The target is an HMA domain-containing protein from Colwellia: MSTEIEITVGIFKCQSDQEIFYQRLSEVTGIAKIVHSENRVQIWVNDKQSPQAFKDVSALCDIWHLSFRIIS

The starting antibody Fv, its heavy (HC) and light (LC) chains each numbered sequentially: VH: QVQLVESGAEVKKPGSSVKVSCKASGGDFNIDAFSWVRQAPGQGPEWMGGIVLAYNFVKYAPKFQGRVTITADDFAGTVYMELSSLRSEDTAMYYCAKRGIRRRERGKNVWGKGTTVTVSS VL: QSVLTQPPSVSAAPGQKVTISCSGSSSISGSSDFSWYQQLPGTAPKLLIYDNNKRPSGIPDRFSGSKSGTSATLGITGLQTGDEADYYCGTLESELVGDEVFGGGTKLTVL

Here is the predicted structure of the unmutated complex.
């Protein structure tokens, strides 16, 4: 079973800043799937790694001043 | 087993455009980076641009900015590259390539067989 | 001028060792990660080394890579006639899309 996190990706300072955010997000342990739609990125996290993944995603979003929510 | 197959060879006139496709089978199309790389006769490879479909993120080499467009059809498992305003120096072998974007997956690198685009007057 | 400079050719006898150098210009970061590719005649480039010294699955350990500052070296031991190819170094400008700068290539001849 997987838990879904939805990140609202706003306007980045530049393409390089956006690229670095996506690179770091992709390295979060426990992400099984990533889907982008409009200004949202949806990620699915393996249940066993969910607590650490939530912390890591939260930290990234704080650094980039992005909001996120847990869907399931 | 990941395989990449580019569309067939093309002969074009200067000033026209070409659109090459790359069909991917196997692997994870969504979270990998796909690149277009060309190689002119007797020269080394040259990165033109790439796409990460998971983020709808596209980046182009500065040399090709404004002339190249890279798109993807996730349903068809296909990546496209369109190069406009063709010149004779665009004559080259064009490859699509796929690689893992996570550090632990970087050794997963695959190139297609390539397709020739010839630009002659 | 090329950002990555390789000797145009190298040669060695079967069974011997050869090294191929790749010198980065001043624009190359000291923290850059190098890759090496083999291109046999009429084929696409094939990844031999990534992250300076790592081999993809299926690449024998007689292929090795190393890095010193902004320069990289590919080593090939136990040379075989099938190793005769063009060899390219590369460095990633970005990790996400993998925009890569390549050297001009080195032709290896096995005599």
């Amino acid at each position: 079973m997987s838990t879904e996190i939805e990140i609202t990706v706003g306007i980045f300072k530049c393409q390089s800043d956006q690229e670095i955010f996506y690179q770091r997000l992709s390295e979060v342990t426990g992400i099984a799937k990533i889907v982008h739609s409009e200004n949202r990125v949806q990620i699915w996290v393996n249940d066993k790694q969910s607590p650490q993944a939530f912390k890591d995603v939260s930290a990234l979003c704080d650094i980039w001043h992005l909001s996120f929510r847990i869907i399931s | 087993q990941v395989q990449l197959v580019e569309s067939g060879a093309e002969v074009k006139k200067p000033g026209s455009s070409v659109k090459v496709s790359c069909k991917a089978s196997g692997g994870d199309f969504n979270i990998d980076a796909f690149s277009w790389v060309r190689q002119a006769p007797g020269q080394g490879p040259e990165w033109m641009g790439g796409i990460v479909l998971a983020y709808n993120f596209v980046k182009y080499a500065p040399k090709f900015q404004g002339r190249v467009t890279i798109t993807a059809d996730d349903f068809a498992g296909t990546v496209y590259m369109e190069l406009s305003s063709l010149r004779s120096e665009d004559t080259a072998m064009y490859y699509c390539a796929k690689r893992g974007i996570r550090r632990r997956e970087r050794g997963k690198n695959v190139w297609g067989k390539g397709t020739t685009v010839t630009v002659s007057s | 001028q090329s950002v990555l400079t390789q000797p145009p050719s190298v040669s060695a006898a079967p069974g011997q060792k050869v090294t191929i150098s790749c010198s980065g210009s001043s624009s190359i970061s000291g923290s850059s990660d190098f890759s090496w590719y083999q291109q046999l005649p009429g084929t696409a480039p094939k990844l031999l080394i990534y992250d300076n010294n790592k081999r993809p699955s299926g690449i024998p350990d007689r292929f090795s890579g190393s890095k010193s500052g902004t320069s990289a070296t590919l080593g090939i031991t136990g040379l075989q006639t099938g190793d005769e190819a063009d060899y390219y170094c590369g460095t990633l400008e970005s990790e996400l899309v993998g925009d890569e700068v390549f050297g001009g290539g080195t032709k290896l001849t096995v005599l």

Every structure and binding outcome here is a computer prediction, not a measurement.

Leucine in place of HC Ile101, with proline in place of HC Arg102: keep or toss? Ile101 rests against target Ser26, and Arg102 hydrogen-bonds to the backbone of target Ser26 and Ile31. Toss; predicted binding worsens sharply, and no reliable pose emerges. Proline cannot donate hydrogen bonds and may distort the loop. The starting design remains the parent, our best so far.

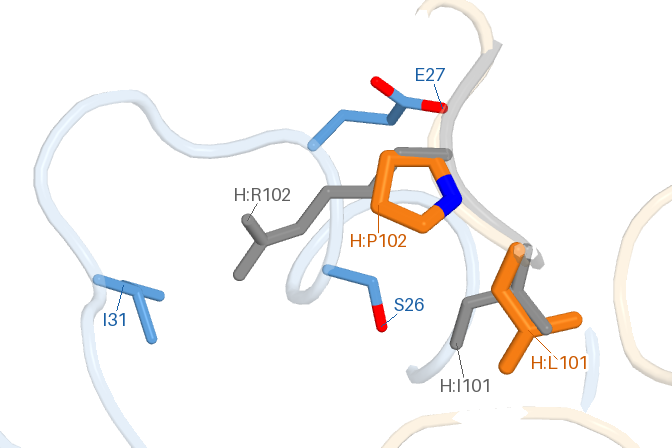
HC Leu101 and Pro102 overlaid on the parent's pose near target Ser26, Glu27 and Ile31, with old side chains gray, new ones orange and the target blue. Here and below, any dashes link polar atoms that lie close in one sampled model; the text goes by what most predictions agree on, which may be fewer bonds.

Should we prioritize leucine in place of HC Asn30, with alanine in place of LC Val97? Asn30 hydrogen-bonds to the backbone of target Ile34, while Val97 only grazes target Glu19. No; predicted binding falls steeply. The mutant has no dependable placement, perhaps because leucine offers no polar group to the target's strand.

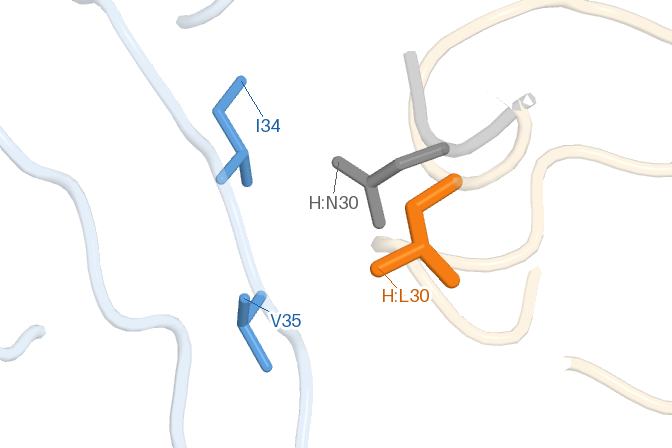
HC Leu30 overlaid on the parent's pose near target Ile34 and Val35.

With histidine in place of HC Arg102 and isoleucine in place of LC Leu96, would the binder hold more firmly? Arg102 bonds to the target's backbone, and Leu96 lies against target Glu19, Tyr22 and Gln23. No, far less firmly in the prediction, and the pose is uncertain. Histidine may lack the reach, or isoleucine's early branch may fit the helix poorly.

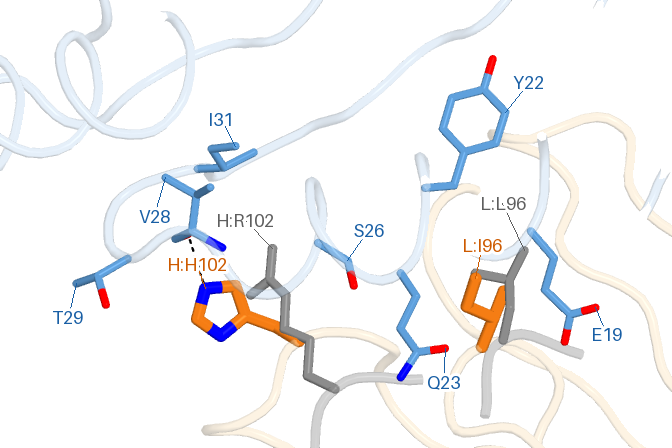
HC His102 and LC Ile96 with target Glu19, Tyr22, Gln23, Ser26 and Ile31.

Is glutamate in place of HC Ile101, with proline in place of LC Glu95, expected to enhance or reduce affinity? Ile101 touches target Ser26, and Glu95 both packs against and hydrogen-bonds to target Gln23. It is expected to reduce it greatly, leaving no trustworthy pose. Glutamate adds charge beside an acidic helix, while proline gives up a polar contact; either could be costly.

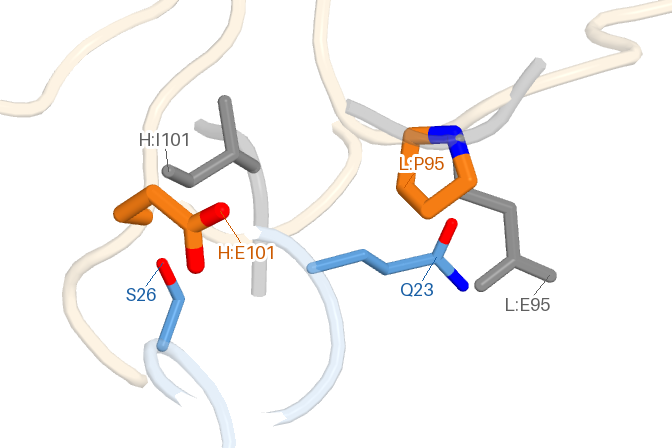
HC Glu101 and LC Pro95 overlaid on the parent's pose near target Gln23 and Ser26.

Is glutamate in place of HC Arg102, with aspartate in place of LC Leu96, favourable for binding? These are the backbone-bonding arginine and the leucine covering target Glu19, Tyr22 and Gln23. Strongly unfavourable, by prediction, with no settled pose. A helix bearing Glu19 and Glu27 probably repels the added carboxylates.

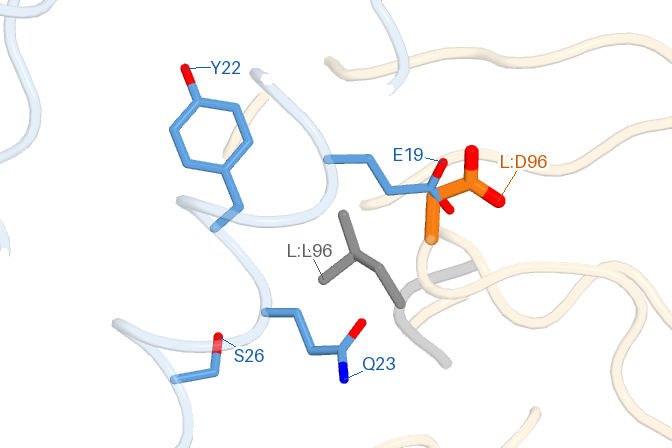
LC Asp96 overlaid on the parent's pose near target Glu19, Tyr22, Gln23 and Ser26.

Does threonine in place of HC Arg104, with serine in place of LC Asp99, make a better or a worse binder? Arg104 has no lasting target contact, and Asp99 sits near the similarly charged target Glu19. A better binder, the prediction says, and this mutant becomes the parent. Neither new residue touches the target steadily, and LC Leu96 stops packing against target Gln23. Relief of repulsion with Glu19 is a plausible explanation, though the two mutations cannot be separated.

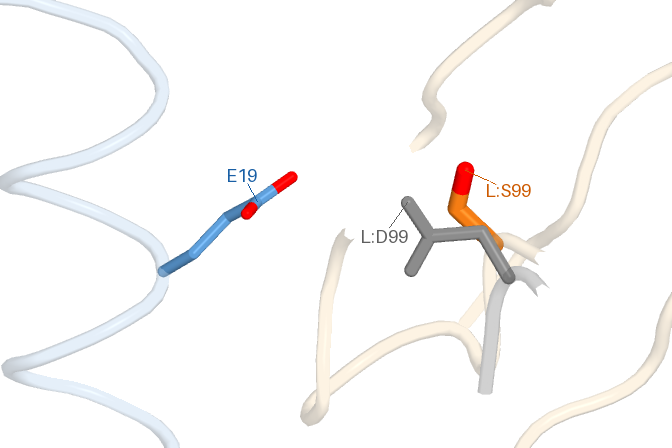
LC Ser99 with target Glu19.

Leucine in place of HC Phe57, with tyrosine in place of HC Lys59: keep or toss? Phe57 spans target Gln15, Gln18, Glu19 and Tyr22; Lys59 touches Gln15 and Glu19, forming a salt bridge with the latter. Toss; modelled binding is much worse, and no credible pose remains. Losing a broad ring and a complementary charge together probably loosens the grip on the helix.

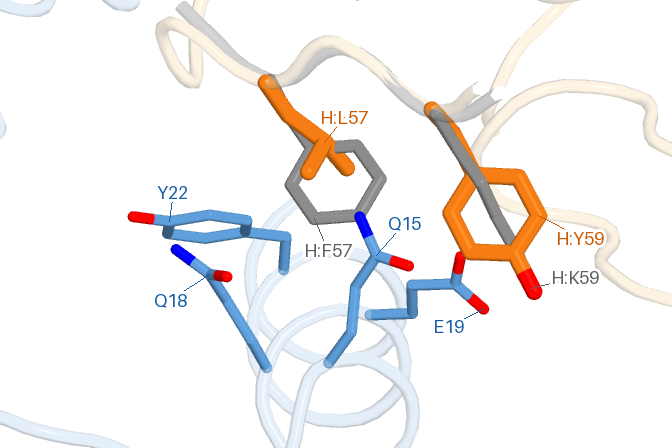
HC Leu57 and Tyr59 overlaid on the parent's pose near target Gln15, Gln18, Glu19 and Tyr22.

Does glutamate in place of HC Arg103, with alanine in place of LC Leu96, deserve priority? Arg103's backbone hydrogen-bonds to target Glu27; Leu96 packs against target Glu19 and Tyr22, and its backbone bonds to Gln23. No; predicted binding drops heavily, and the placement is unreliable. Glutamate may repel Glu27, and alanine would cover little of the helix.

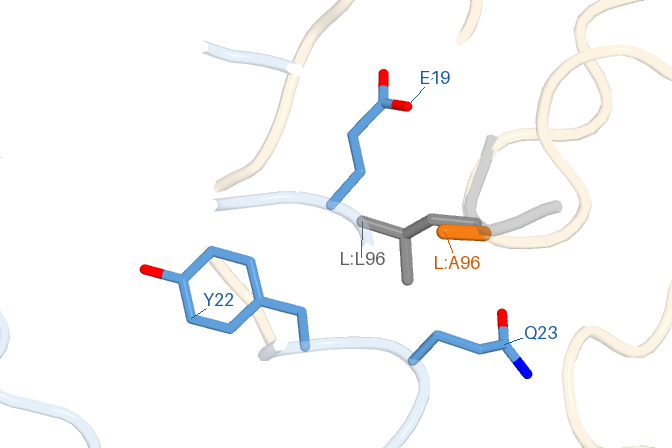
LC Ala96 overlaid on the parent's pose near target Glu19, Tyr22 and Gln23.

Would histidine in place of HC Tyr55 and lysine in place of LC Ser94 tighten the hold? Tyr55 nestles against target Tyr22 and Ile34, hydrogen-bonding to Ser26 and the Tyr22 backbone; Ser94 hydrogen-bonds to target Glu19. No, the predicted hold is far looser, with no convincing pose. Histidine may be too small and polar between helix and strand, and lysine, despite its charge, may not fit where serine does.

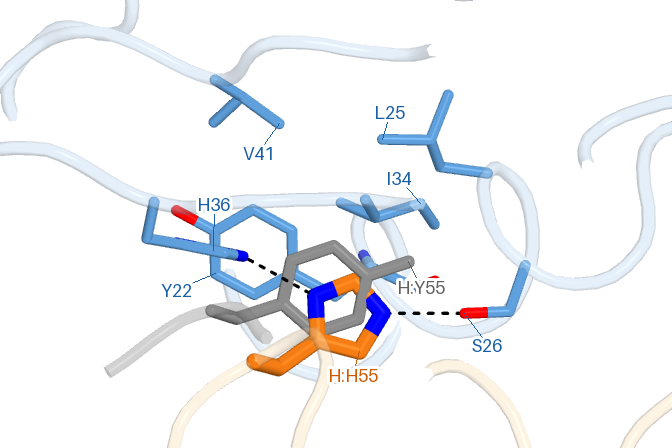
HC His55 with target Tyr22, Leu25, Ser26, Ile34, His36 and Val41.

Should we expect leucine in place of HC Ala54, with asparagine in place of LC Glu95, to raise or lower affinity? Ala54 touches target Ile34 and pairs backbone to backbone with His36, while Glu95 leans on target Gln23. We expect it to be much lower, and the pose is doubtful. Leucine may wedge the paired backbones apart, though the shorter asparagine could also matter.

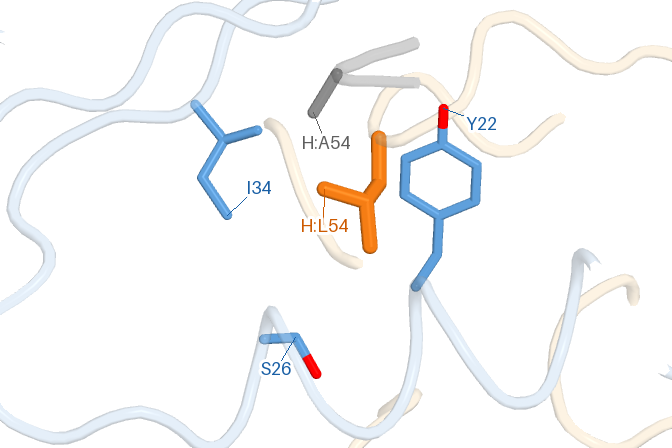
HC Leu54 with target Tyr22, Ser26 and Ile34.

Is phenylalanine in place of HC Tyr55, with isoleucine in place of HC Phe57, favourable or unfavourable? Tyr55 packs and hydrogen-bonds between the target's helix and strand, and Phe57 covers the helix from Gln15 to Tyr22. Very unfavourable, as computed, with no secure placement. This is another poor result without the ring at HC 57, so that loss is a reasonable suspect, but the pair cannot tell us what Phe55 does alone.

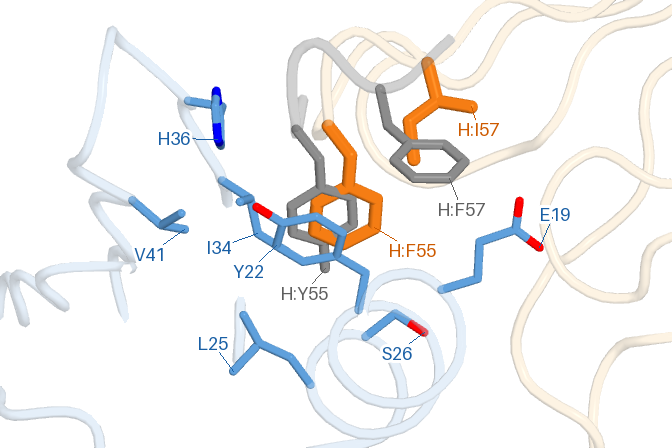
HC Phe55 and Ile57 with target Glu19, Tyr22, Leu25, Ser26, Ile34 and Val41.

Is the binder better or worse with threonine in place of both HC Ala54 and HC Phe57? Ala54 sits tight against target Ile34 and His36, and Phe57 lies along the target's helix. Much worse, by prediction, and no pose can be trusted. Threonine is plausibly too bulky for the first site and too small for the second.

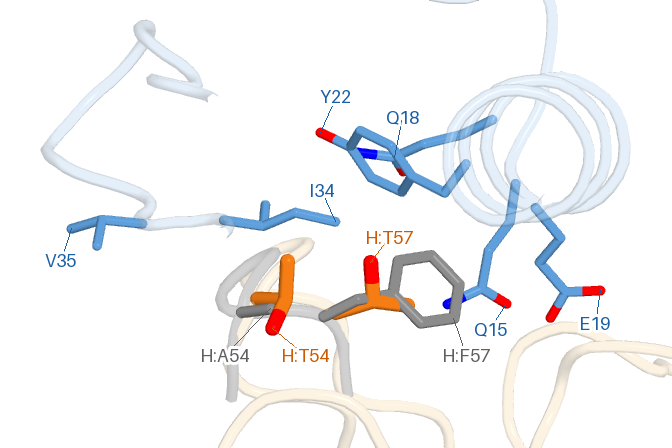
HC Thr54 and Thr57 overlaid on the parent's pose near target Gln15, Glu19, Tyr22 and Ile34.

Glutamine in place of HC Asn30, with glycine in place of HC Ala54: keep or toss? In this parent Asn30 only brushes target Ile34, while Ala54 packs against it and bonds to the His36 backbone. Either; predicted binding is about the same, and the parent stays. Gln30 now rests on target Lys33. Gly54 keeps the backbone bond but loses Ile34, and HC Lys59 no longer packs against target Glu19. The gains and losses may roughly cancel.

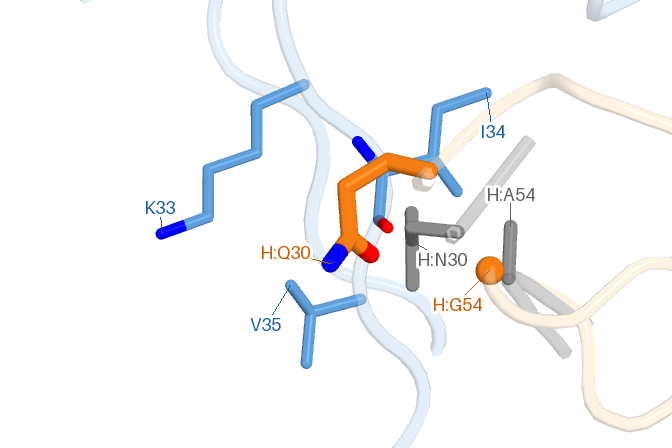
HC Gln30 and Gly54 with target Lys33, Ile34 and Val35.

Should we prioritize isoleucine in place of both HC Ala54 and LC Leu96? Ala54 meets the target's strand at Ile34 and His36, and Leu96 meets its helix at Glu19, Tyr22 and Gln23. No; computed binding falls a long way, with no reliable pose. Since glycine is tolerated at HC 54, crowding there seems likely, although LC Ile96 has also appeared in an earlier poor mutant.

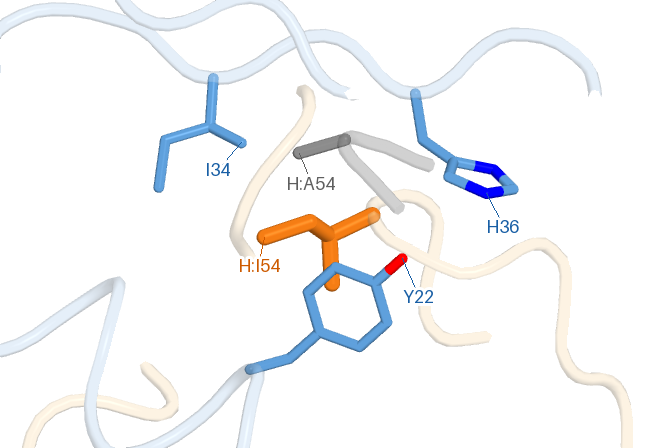
HC Ile54 with target Tyr22, Ile34 and His36.

With phenylalanine in place of both HC Ile31 and HC Tyr55, would the target be held more firmly? HC Ile31 touches target Ile34; Tyr55 packs against target Tyr22 and Ile34 and makes two hydrogen bonds. Yes, far more firmly in the prediction, and this mutant becomes the parent. Phe31 spreads across target Ile31, Ala32, Lys33 and Ile34. Phe55 gives up the hydrogen bonds but packs against target Tyr22, Leu25, Ser26, Ile34 and Val41.

Elsewhere, LC Leu96 regains its packing on target Gln23 and the LC Val97 backbone bonds to target Glu19, while HC Lys59 loses its packing on Glu19 but keeps the salt bridge. Wider nonpolar contact probably explains the gain, though neither ring can claim it alone. The earlier Phe55 mutant now looks more likely to have suffered from losing Phe57.

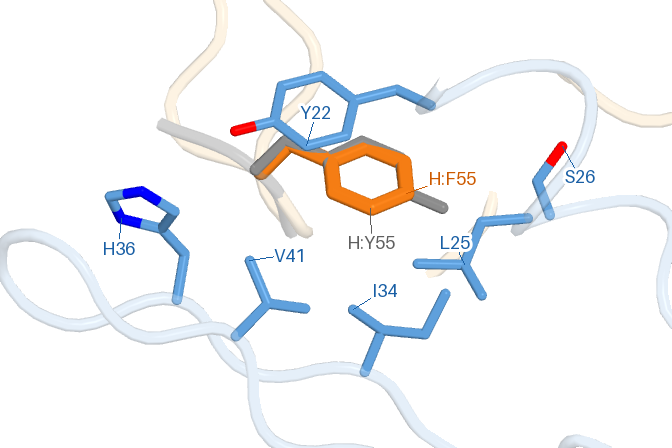
HC Phe55 with target Tyr22, Leu25, Ser26, Ile34, His36 and Val41.

Is valine in place of HC Asn30, with histidine in place of HC Lys59, expected to enhance or reduce affinity? Asn30 now touches target Lys33 and bonds to the Ile34 backbone; Lys59 touches target Gln15 and pairs with Glu19. It is expected to reduce it severely, leaving the pose uncertain. Valine lacks the amide and histidine is mostly uncharged, so two polar anchors are probably lost.

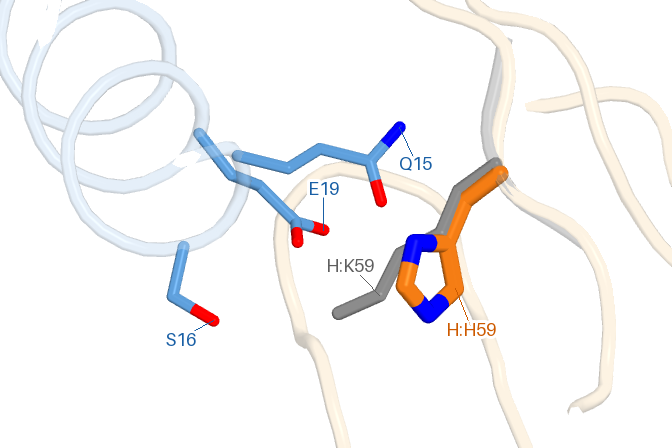
HC His59 overlaid on the parent's pose near target Gln15, Ser16 and Glu19.

Is tyrosine in place of HC Phe31, with asparagine in place of LC Leu96, favourable for binding? Phe31 covers target residues 31 to 34, and Leu96 packs against target Glu19, Tyr22 and Gln23. Highly unfavourable, as modelled, with no dependable pose. The added hydroxyl may be hard to accommodate, or asparagine may be too polar to replace leucine's packing.

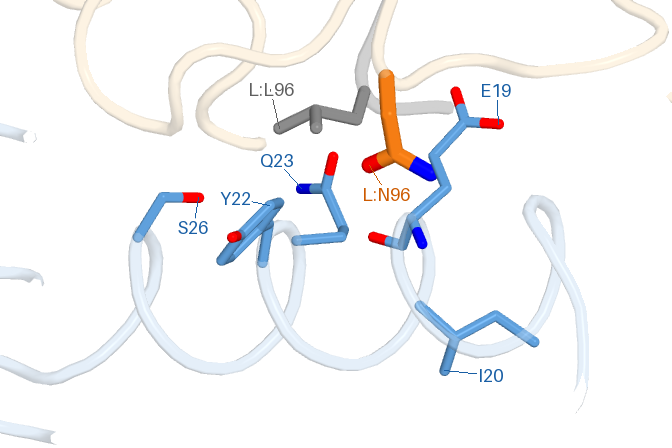
LC Asn96 overlaid on the parent's pose near target Glu19, Ile20, Tyr22, Gln23 and Ser26.

The best design overall carries HC Phe31, Phe55 and Thr104 with LC Ser99. It has a confidently modelled interface and is predicted to bind far better than the start: VH: QVQLVESGAEVKKPGSSVKVSCKASGGDFNFDAFSWVRQAPGQGPEWMGGIVLAFNFVKYAPKFQGRVTITADDFAGTVYMELSSLRSEDTAMYYCAKRGIRRTERGKNVWGKGTTVTVSS VL: QSVLTQPPSVSAAPGQKVTISCSGSSSISGSSDFSWYQQLPGTAPKLLIYDNNKRPSGIPDRFSGSKSGTSATLGITGLQTGDEADYYCGTLESELVGSEVFGGGTKLTVL

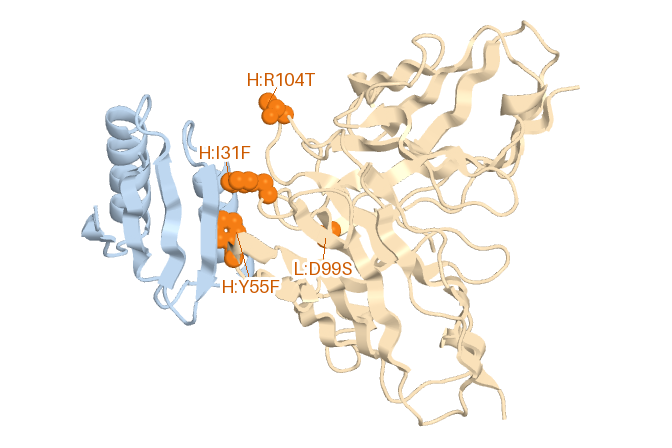
The whole final complex, with the target pale blue, the binder pale orange and the mutated side chains as orange spheres.

So what does this target want? Because the mutations come in pairs, each preference is an inference. The predictions favor nonpolar packing across its helix and neighbouring strand: phenylalanine at HC 31 on the strand, at HC 55 between strand and helix, and at HC 57 along the helix, with leucine at LC 96 beside target Tyr22. HC 54 should stay as small as alanine or glycine, so its backbone can pair with target His36.

Around that core, they favor an amide at HC 30, lysine at HC 59 and serine at LC 94 for target Glu19, and glutamate at LC 95 against target Gln23. HC Ile101, Arg102 and Arg103 are best retained at the helix's end, and a neutral residue suits LC 99. They disfavor new acidic groups near target Glu19 and Glu27, proline in the contacting loops, bulk at HC 54, and trading away HC Phe57 or LC Leu96.